The surface in question, on a bacterial MoaF-like domain-containing protein, is formed mostly by beta strands. It is rich in aromatic and aliphatic side chains, with acidic residues among them, and a nanobody covers it mainly with CDR3 and CDR1.

Target: MTEKDRKLILDGKTIDYTYEGGWRFKVLFYNGLAAYQFLGDDGETVSNSNEDIPYNSRIIRDDLYHVVWHEKNIGDLVSLVIDTEKNRIHSAALLDYRGSKPILHFESGDIHDFSDE

Starting nanobody: QVQLQESGGGLVQPGGSLRLSCAASGRIFFIISMSWFRQAPGKEREFVATADWVTGDTFYADSVQGRFTVSRDNAKNTVYLQMNSLKPEDTAVYYCAILVGRSPTPPIEYWGQGTQVTVSS

Predicted starting complex, target first:
């Protein structure tokens, strides 16, 4: 397994999850890039949010992934830990880091689906 | 960063009308909602009206239902508040708020500086 392969291990995967505060998202990984969508309660796409974001990832252990990406144009840094054994996702994100009031997002959620596509 | 700029406030007689505007600018990749709140002297800030950007629905506080109308211009990222049949009780600083989606994280709320509306005889 090459270093490139280790960094891009999520290519072809999608994850559908809801944070404990109730906001639901779908993330798609493809060609070393990420895209995400805001979803409604029923799992239907409400709006596309962003796409073509380069990502890095690693396997911490079987069923446990760490993924990071940087949305330079809006000043967001996102780190997700994806636990497919327990169906949990854990976010640590620094949002609007060039702004006067950056926001630390630190929240967990429930995975509804983690699959190929 | 997202910035909100309110305009349209002023002094008006009871029974009169005013139209407020609030334009959002900066790095906005999608808007979930834009809303109006108000705060009268000595009172807590209270909800007035919301334009939901996702559904197109509008929502109003009971105290303004039938007198105020919220509308939007998606191309300009702007929300409006048409205030008719104004009463002295509507006197307040009116604030615009925006709920913005970014990253796969809960939306972020930004607030404007407010615009004064005064209804007096």
């Amino acid at each position: 397994m090459t270093e490139k392969d280790r960094k891009l291990i999520l290519d072809g995967k999608t994850i559908d999850y809801t944070y404990e505060g109730g906001w639901r998202f779908k993330v798609l990984f493809y060609n070393g890039l990420a895209a995400y969508q805001f979803l409604g309660d029923d799992g239907e796409t409400v709006s596309n949010s962003n796409e073509d974001i380069p990502y890095n990832s690693r396997i911490i252990r079987d069923d446990l992934y760490h993924v990071v990406w940087h949305e330079k144009n809006i000043g967001d840094l996102v780190s997700l830990v994806i636990d497919t054994e327990k169906n949990r996702i854990h976010s640590a994100a620094l949002l609007d880091y060039r702004g006067s009031k950056p926001i630390l997002h630190f929240e967990s959620g429930d995975i509804h689906d983690f699959s190929d596509e | 960063q997202v910035q909100l700029q309110e305009s349209g406030g002023g002094l008006v007689q009871p029974g009169g009308s005013l139209r407020l505007s609030c334009a959002a600018s900066g790095r906005i990749f999608f808007i979930i909602s834009m809303s109006w709140f108000r705060q009268a002297p000595g009172k807590e800030r209270e909800f007035v009206a919301t334009a939901d950007w996702v559904t197109g629905d509008t929502f109003y506080a009971d105290s303004v239902q039938g007198r105020f109308t919220v509308s939007r211009d998606n191309a300009k990222n702007t929300v409006y508040l048409q205030m008719n049949s104004l009463k002295p009780e509507d006197t307040a600083v009116y604030y615009c708020a925006i709920l913005v989606g970014r990253s796969p994280t809960p939306p972020i709320e930004y607030w404007g500086q407010g615009t004064q509306v005064t209804v007096s005889s």

Numbering is sequential along each chain, not by an antibody scheme. Every structure and outcome here comes from computation, not laboratory measurement. Each step adds mutations to the parent, the best design so far.

## Step 1: Positions 29 and 99

Phe29→Ser/Leu99→Gln leaves computed binding about level. In CDR1, Phe29 lies against the target's Tyr36, Ser49 and Ile74, while serine reaches only Ile74. In CDR3, glutamine gives up leucine's contact with target Trp23. Those lost contacts appear dispensable, and we keep the parent.

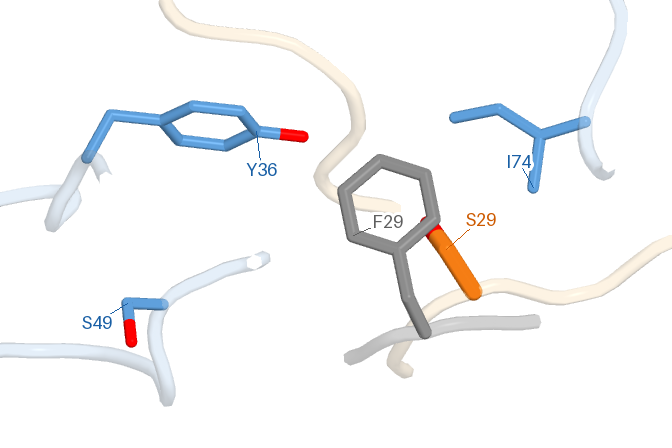
Phe29→Ser beside Tyr36, Ser49 and Ile74, with the old side chain gray, the new one orange and target residues blue. Here and below, any dashes link polar atoms that lie close in one sampled model; the text follows the consensus of the predictions, so the two can differ.

## Step 2: Positions 30 and 107

Phe30→Thr/Pro107→Leu is predicted to diminish binding sharply. In the parent, Phe30 covers the target's Phe38, Ser47 and Ser49, and Pro107 rests on target Trp23. The variant has no reliable placement, so we cannot tell which mutation matters, and we drop both.

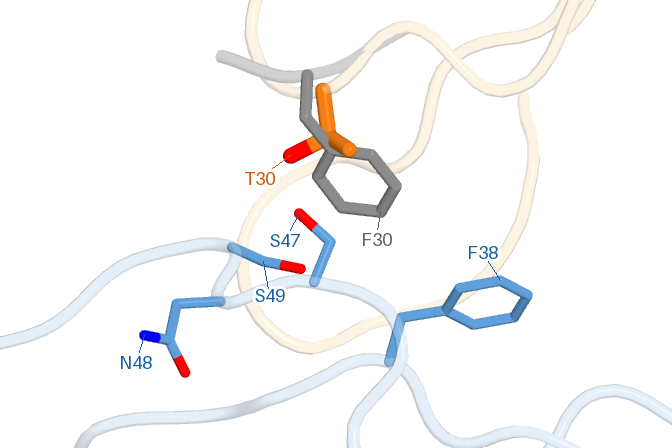
Phe30→Thr, overlaid on the parent's pose, near target Phe38, Ser47 and Ser49.

## Step 3: Positions 104 and 106

With Pro104→Tyr/Pro106→Val, the modelled interface deteriorates badly. Pro104 sits among the target's Phe25, Val27, Tyr36 and Trp69, its backbone hydrogen-bonded to Tyr17 and Tyr19. Pro106 touches the target's Tyr19, Trp23 and His105. No convincing pose survives; tyrosine may be too bulky, and removing both prolines may loosen CDR3.

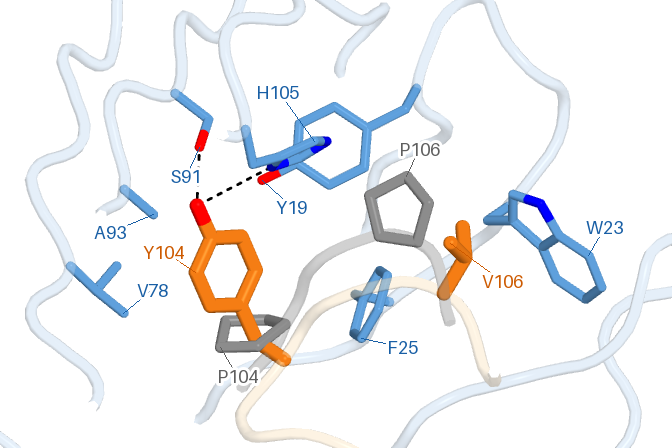
Pro104→Tyr/Pro106→Val with target Tyr19, Trp23, Phe25 and His105.

## Step 4: Positions 29 and 108

Phe29→Leu/Ile108→His makes little difference to predicted binding. Leucine keeps the target's Tyr36 and Ile74 and trades Ser49 for Asn50. Histidine covers the target's Leu95 and Ile103 as isoleucine did, although Pro104 loses its bond to target Tyr17. Both positions seem accommodating, and the parent stays.

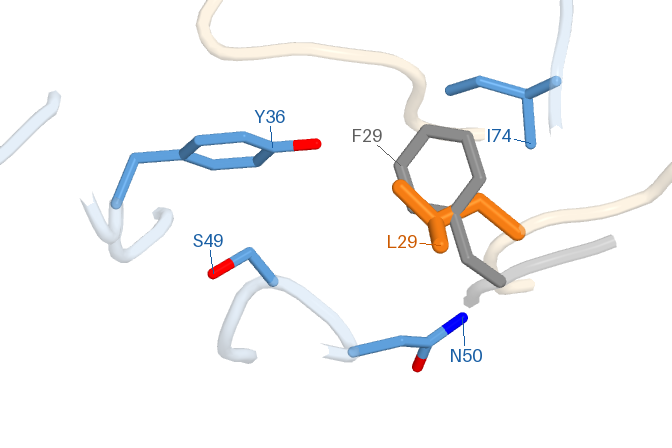
Phe29→Leu near target Tyr36, Ser49, Asn50 and Ile74.

## Step 5: Positions 104 and 106

Computed binding goes down steeply with Pro104→Arg/Pro106→Ser. Both prolines nestle against target aromatics in the parent, and the variant cannot be placed confidently. Burying a long, charged arginine there is plausibly costly, and serine offers little nonpolar surface.

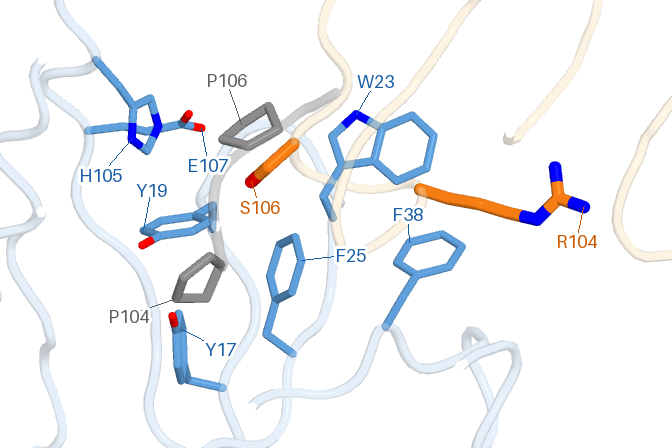
Pro104→Arg/Pro106→Ser, superimposed on the parent's pose, with target Tyr17, Tyr19, Trp23 and Phe25.

## Step 6: Positions 103, 104 and 108

Ser103→Asn/Pro104→Arg/Ile108→Pro is expected to hurt severely. The parent's Ser103 hydrogen-bonds to the target's Glu71 and Asp76, and through its backbone to Tyr36. With no trustworthy new pose, arginine is again a suspect, but asparagine could upset those bonds and proline could bend the loop.

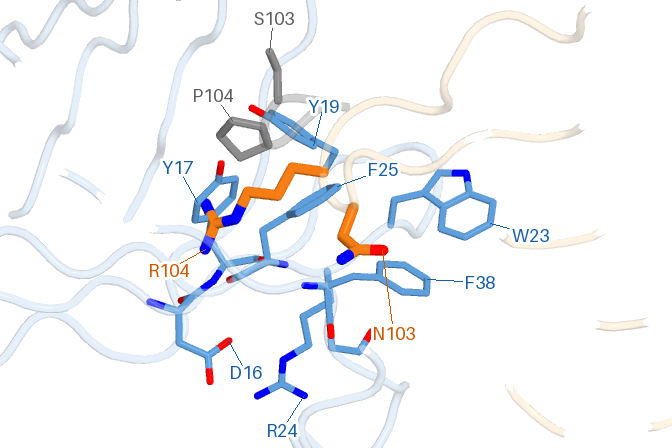
Ser103→Asn/Pro104→Arg, laid onto the parent's pose, near target Tyr17, Tyr19, Phe25 and Phe38.

## Step 7: Positions 28 and 30

Under Ile28→Thr/Phe30→Ser, the modelled interface holds about steady. Threonine reaches target Ile74, where isoleucine had no stable contact. Serine gives up phenylalanine's packing but hydrogen-bonds to target Asn48. The parent stays, yet position 30 can evidently be small and polar, which shifts suspicion in step 2 toward Pro107→Leu.

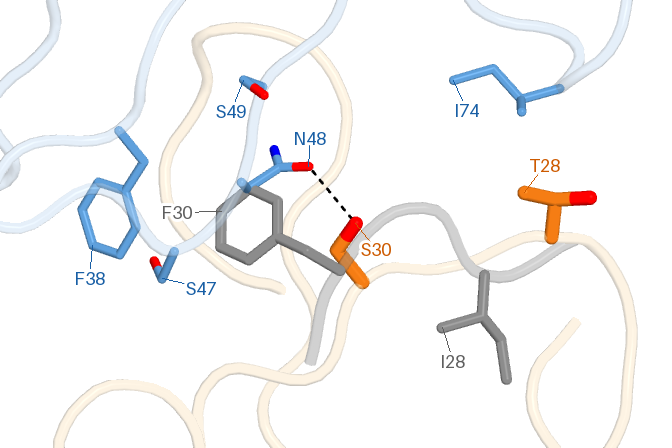
Ile28→Thr/Phe30→Ser with target Phe38, Ser47, Asn48 and Ile74.

## Step 8: Positions 104 and 105

Pro104→Tyr/Thr105→Ser sends computed binding far down. The binder's Thr105 ordinarily touches the target's Leu95 and His105, but this variant finds no dependable pose. Serine removes only a methyl group, so crowding by tyrosine at 104 seems the likelier cause.

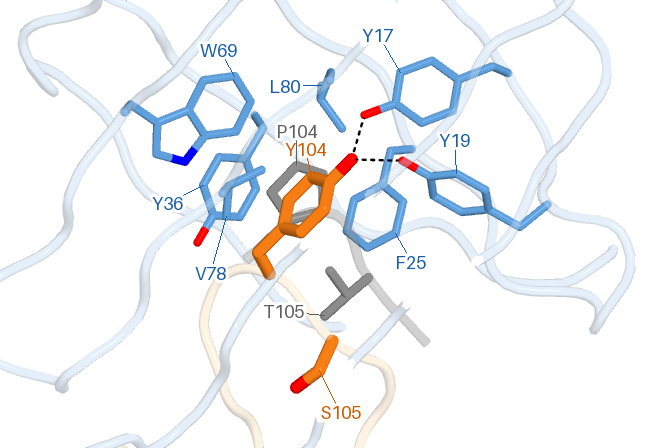
Pro104→Tyr/Thr105→Ser among target Tyr17, Tyr19, Phe25, Tyr36 and Trp69.

## Step 9: Positions 104 and 110

Predicted binding is essentially unchanged by Pro104→Val/Tyr110→His. Valine keeps the backbone bond to target Tyr19, though not Tyr17, and packs against the target's Phe25, Tyr36, Trp69 and Leu80. Tyr110 only grazes target Asp96, and histidine makes no lasting contact. We keep the parent, but this pocket apparently accepts a compact nonpolar residue other than proline.

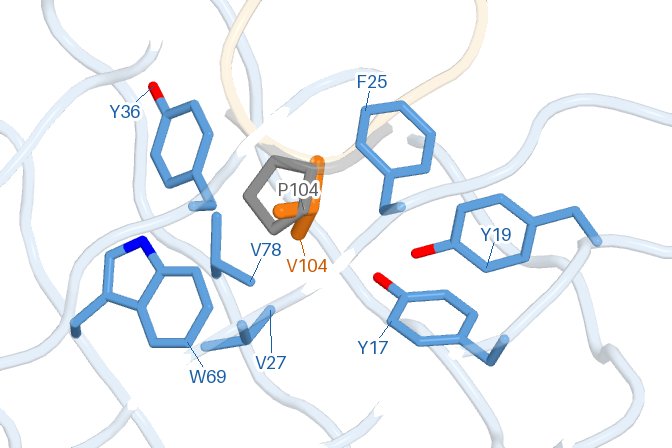
Pro104→Val surrounded by target Tyr19, Phe25, Tyr36 and Trp69.

## Step 10: Positions 54, 104 and 106

The modelled interface deteriorates with Val54→Ile/Pro104→Tyr/Pro106→Phe. Val54, in CDR2, touches target Val46 in the parent; the variant's contacts are uncertain. Large rings replace both prolines, possibly overfilling spaces already lined by the target's own rings.

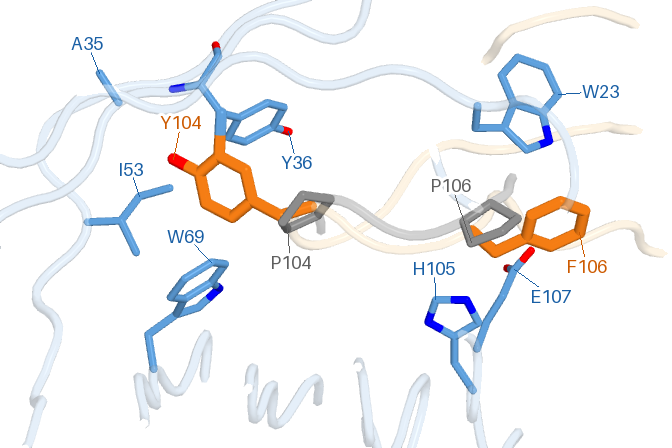
Pro104→Tyr/Pro106→Phe with target Trp23, Tyr36, Trp69 and His105.

## Step 11: Positions 27, 54 and 106

Arg27→Phe/Val54→Ala/Pro106→Trp is predicted to diminish binding. Arg27 lies against the target's Asn73 and Ile74 and hydrogen-bonds to the Asn73 backbone, which a phenylalanine side chain cannot do. Tryptophan may also fit poorly in place of Pro106, but no clear pose emerges to settle this.

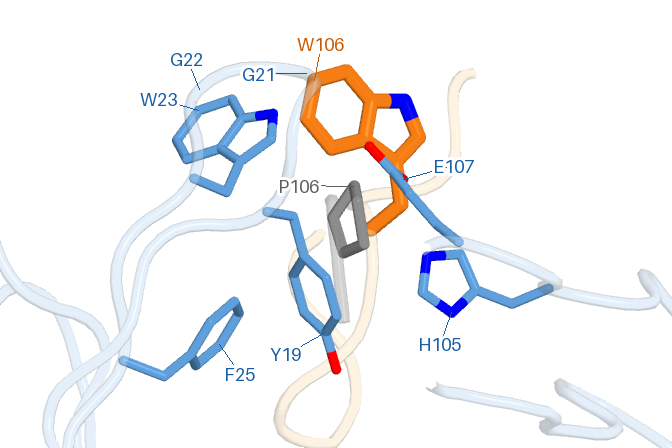
Pro106→Trp near target Tyr19, Trp23 and His105.

## Step 12: Positions 103, 104 and 105

Computed binding drops heavily with Ser103→Met/Pro104→Ala/Thr105→Lys, and the pose is unresolved. Methionine lacks the hydroxyl that serine offers the target's Glu71 and Asp76, while lysine brings charge toward target Leu95. Either could be responsible, and alanine cannot be judged separately.

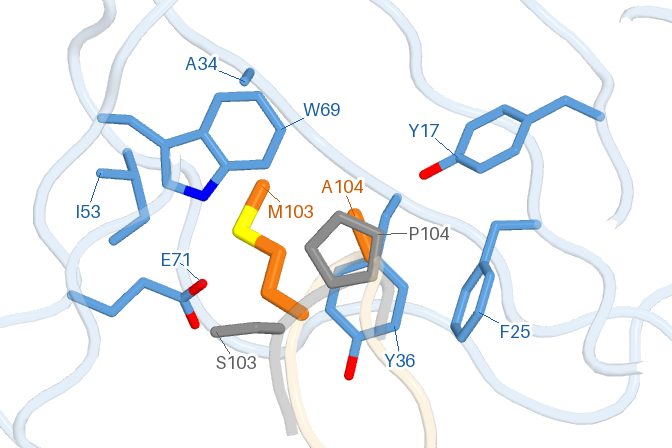
Ser103→Met/Pro104→Ala with target Phe25, Tyr36, Trp69 and Glu71.

## Step 13: Positions 102 and 105

Arg102→Tyr/Thr105→Asn is expected to hurt. The parent's Arg102 forms a salt bridge with target Asp76, bonds to the backbone of target Ile74 and touches target Asp96. The variant has no firm placement, but losing a positive charge beside these acids is a reasonable explanation; asparagine may contribute too.

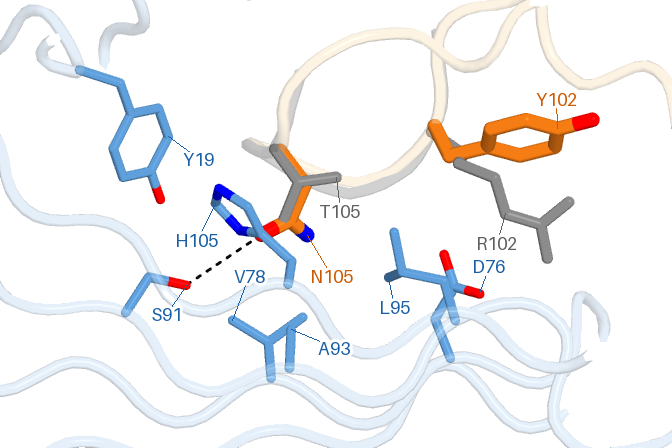
Arg102→Tyr/Thr105→Asn near target Asp76, Leu95 and His105.

## Step 14: Positions 54, 107 and 110

With Val54→Ile/Pro107→Lys/Tyr110→Ile, the modelled interface deteriorates greatly, leaving no credible pose. Val54 and Tyr110 make only light contacts in the parent. As in step 2, Pro107 is replaced, suggesting that its rigid ring against target Trp23 matters, though neither step isolates it.

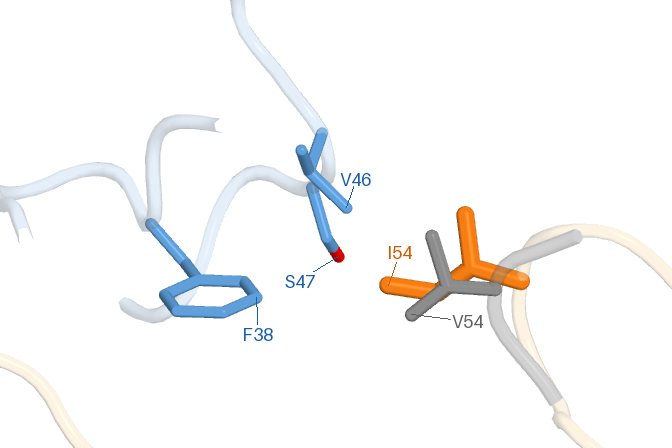
Val54→Ile, overlaid on the parent's pose, beside target Phe38, Val46 and Ser47.

## Step 15: Positions 30 and 103

Phe30→Thr/Ser103→Ile is predicted to diminish binding drastically, and the new contacts cannot be trusted. Since position 30 tolerates serine, suspicion falls on isoleucine, whose nonpolar side chain cannot bond to the target's Glu71 or Asp76 as Ser103 does.

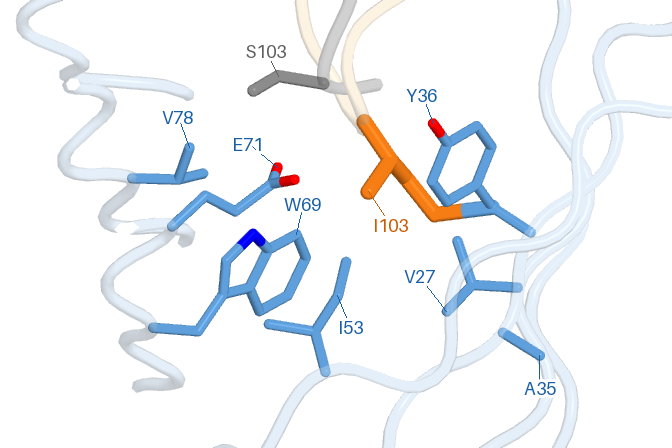
Ser103→Ile with target Tyr36, Trp69 and Glu71.

## Step 16: Positions 30, 104 and 105

Phe30→Ile/Pro104→Ala/Thr105→Tyr is predicted to boost binding substantially. Tyrosine keeps threonine's contacts with the target's Leu95 and His105, extends to Ala93 and Glu107, and hydrogen-bonds to that histidine. Alanine retains the backbone bond to target Tyr19 and the packing with Phe25, Tyr36 and Trp69. Ile30 leaves phenylalanine's partners for target Asn48.

Elsewhere, Arg27 gains a salt bridge with target Asp96, while Ser103 loses its bonds to the target's Tyr36 and Asp76. Tyrosine's wider reach is an appealing explanation, but the three mutations are not tested apart. This design becomes the parent.

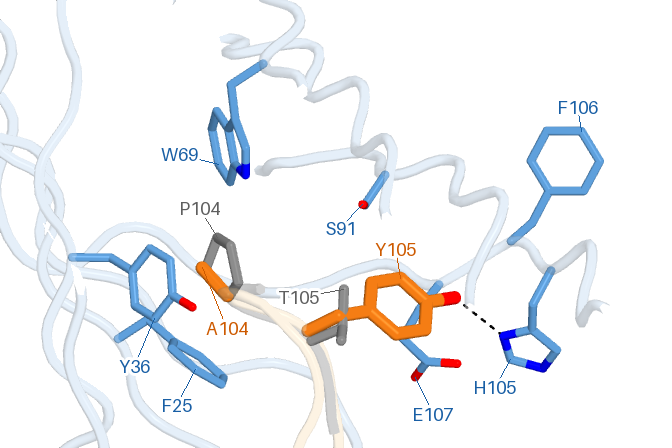
Pro104→Ala/Thr105→Tyr with target Phe25, Tyr36, Trp69, His105 and Glu107.

## Step 17: Positions 29 and 30

Phe29→Ser/Ile30→Phe has no clear effect on computed binding. Serine only brushes target Ile74, which Phe29 packs against, and the restored Phe30 adds target Phe38 to the Asn48 contact. The parent stays, and the previous gain seems not to depend on Ile30.

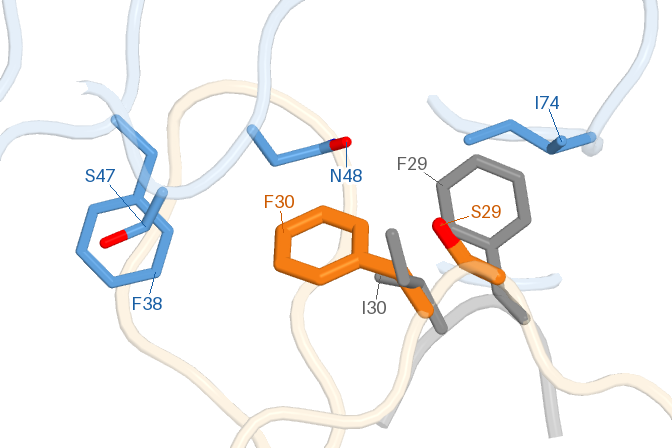
Phe29→Ser/Ile30→Phe near target Phe38, Ser47, Asn48 and Ile74.

## Step 18: Positions 101 and 108

The modelled interface improves with Gly101→Ile/Ile108→Val. Glycine has no steady contact, whereas isoleucine packs against the target's Phe25 and Phe38. Valine keeps target Ile103 but lets go of Leu95. Ile30 now meets the target's Phe38 and Ser47, and Arg27 trades its Asp96 salt bridge for packing on target Ile74. Covering more aromatic surface probably helps, though neither mutation is isolated. Both are carried forward.

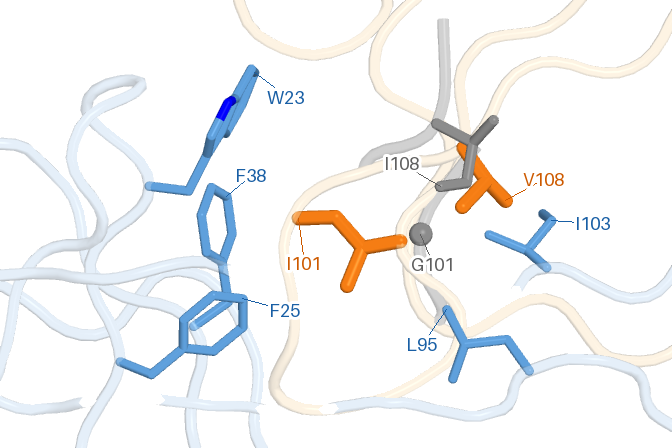
Gly101→Ile/Ile108→Val with target Phe25, Phe38, Leu95 and Ile103.

## What the target wants

The best design carries Phe30→Ile/Gly101→Ile/Pro104→Ala/Thr105→Tyr/Ile108→Val. Its computed binding is far above the start's, and its interface is predicted with moderate confidence.

Final nanobody: QVQLQESGGGLVQPGGSLRLSCAASGRIFIIISMSWFRQAPGKEREFVATADWVTGDTFYADSVQGRFTVSRDNAKNTVYLQMNSLKPEDTAVYYCAILVIRSAYPPVEYWGQGTQVTVSS

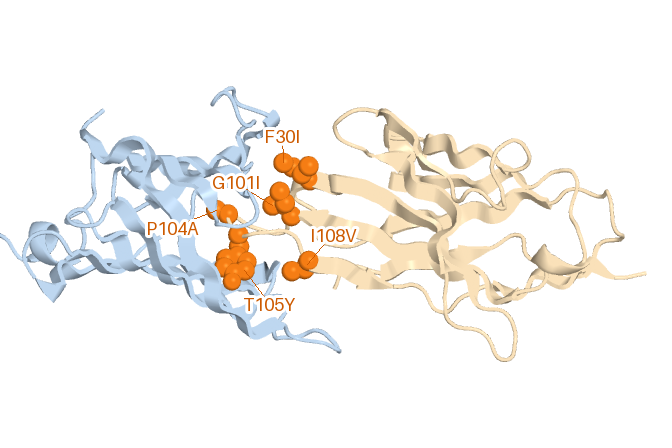
The whole final complex, with the target pale blue, the binder pale orange and side chains that differ from the start as orange spheres.

The predictions favor an interface carried by binder positions 101 to 107 in CDR3. They favor nonpolar isoleucine at 101, against the target's Phe25 and Phe38; arginine at 102, pairing with Asp76 and Asp96; and serine at 103, bonding to Glu71. Position 104 suits a compact nonpolar residue whose backbone meets target Tyr19. Position 105 suits tyrosine, spanning the target's Ala93, Leu95, His105 and Glu107. Prolines are favored at 106 and 107, against target Trp23. Binder positions 29, 30 and 108 allow more variety.

The predictions argue against bulky or charged residues at 104, larger residues at 103, and replacing Arg102, Pro106 or Pro107, although each warning rests on mutations made in combination.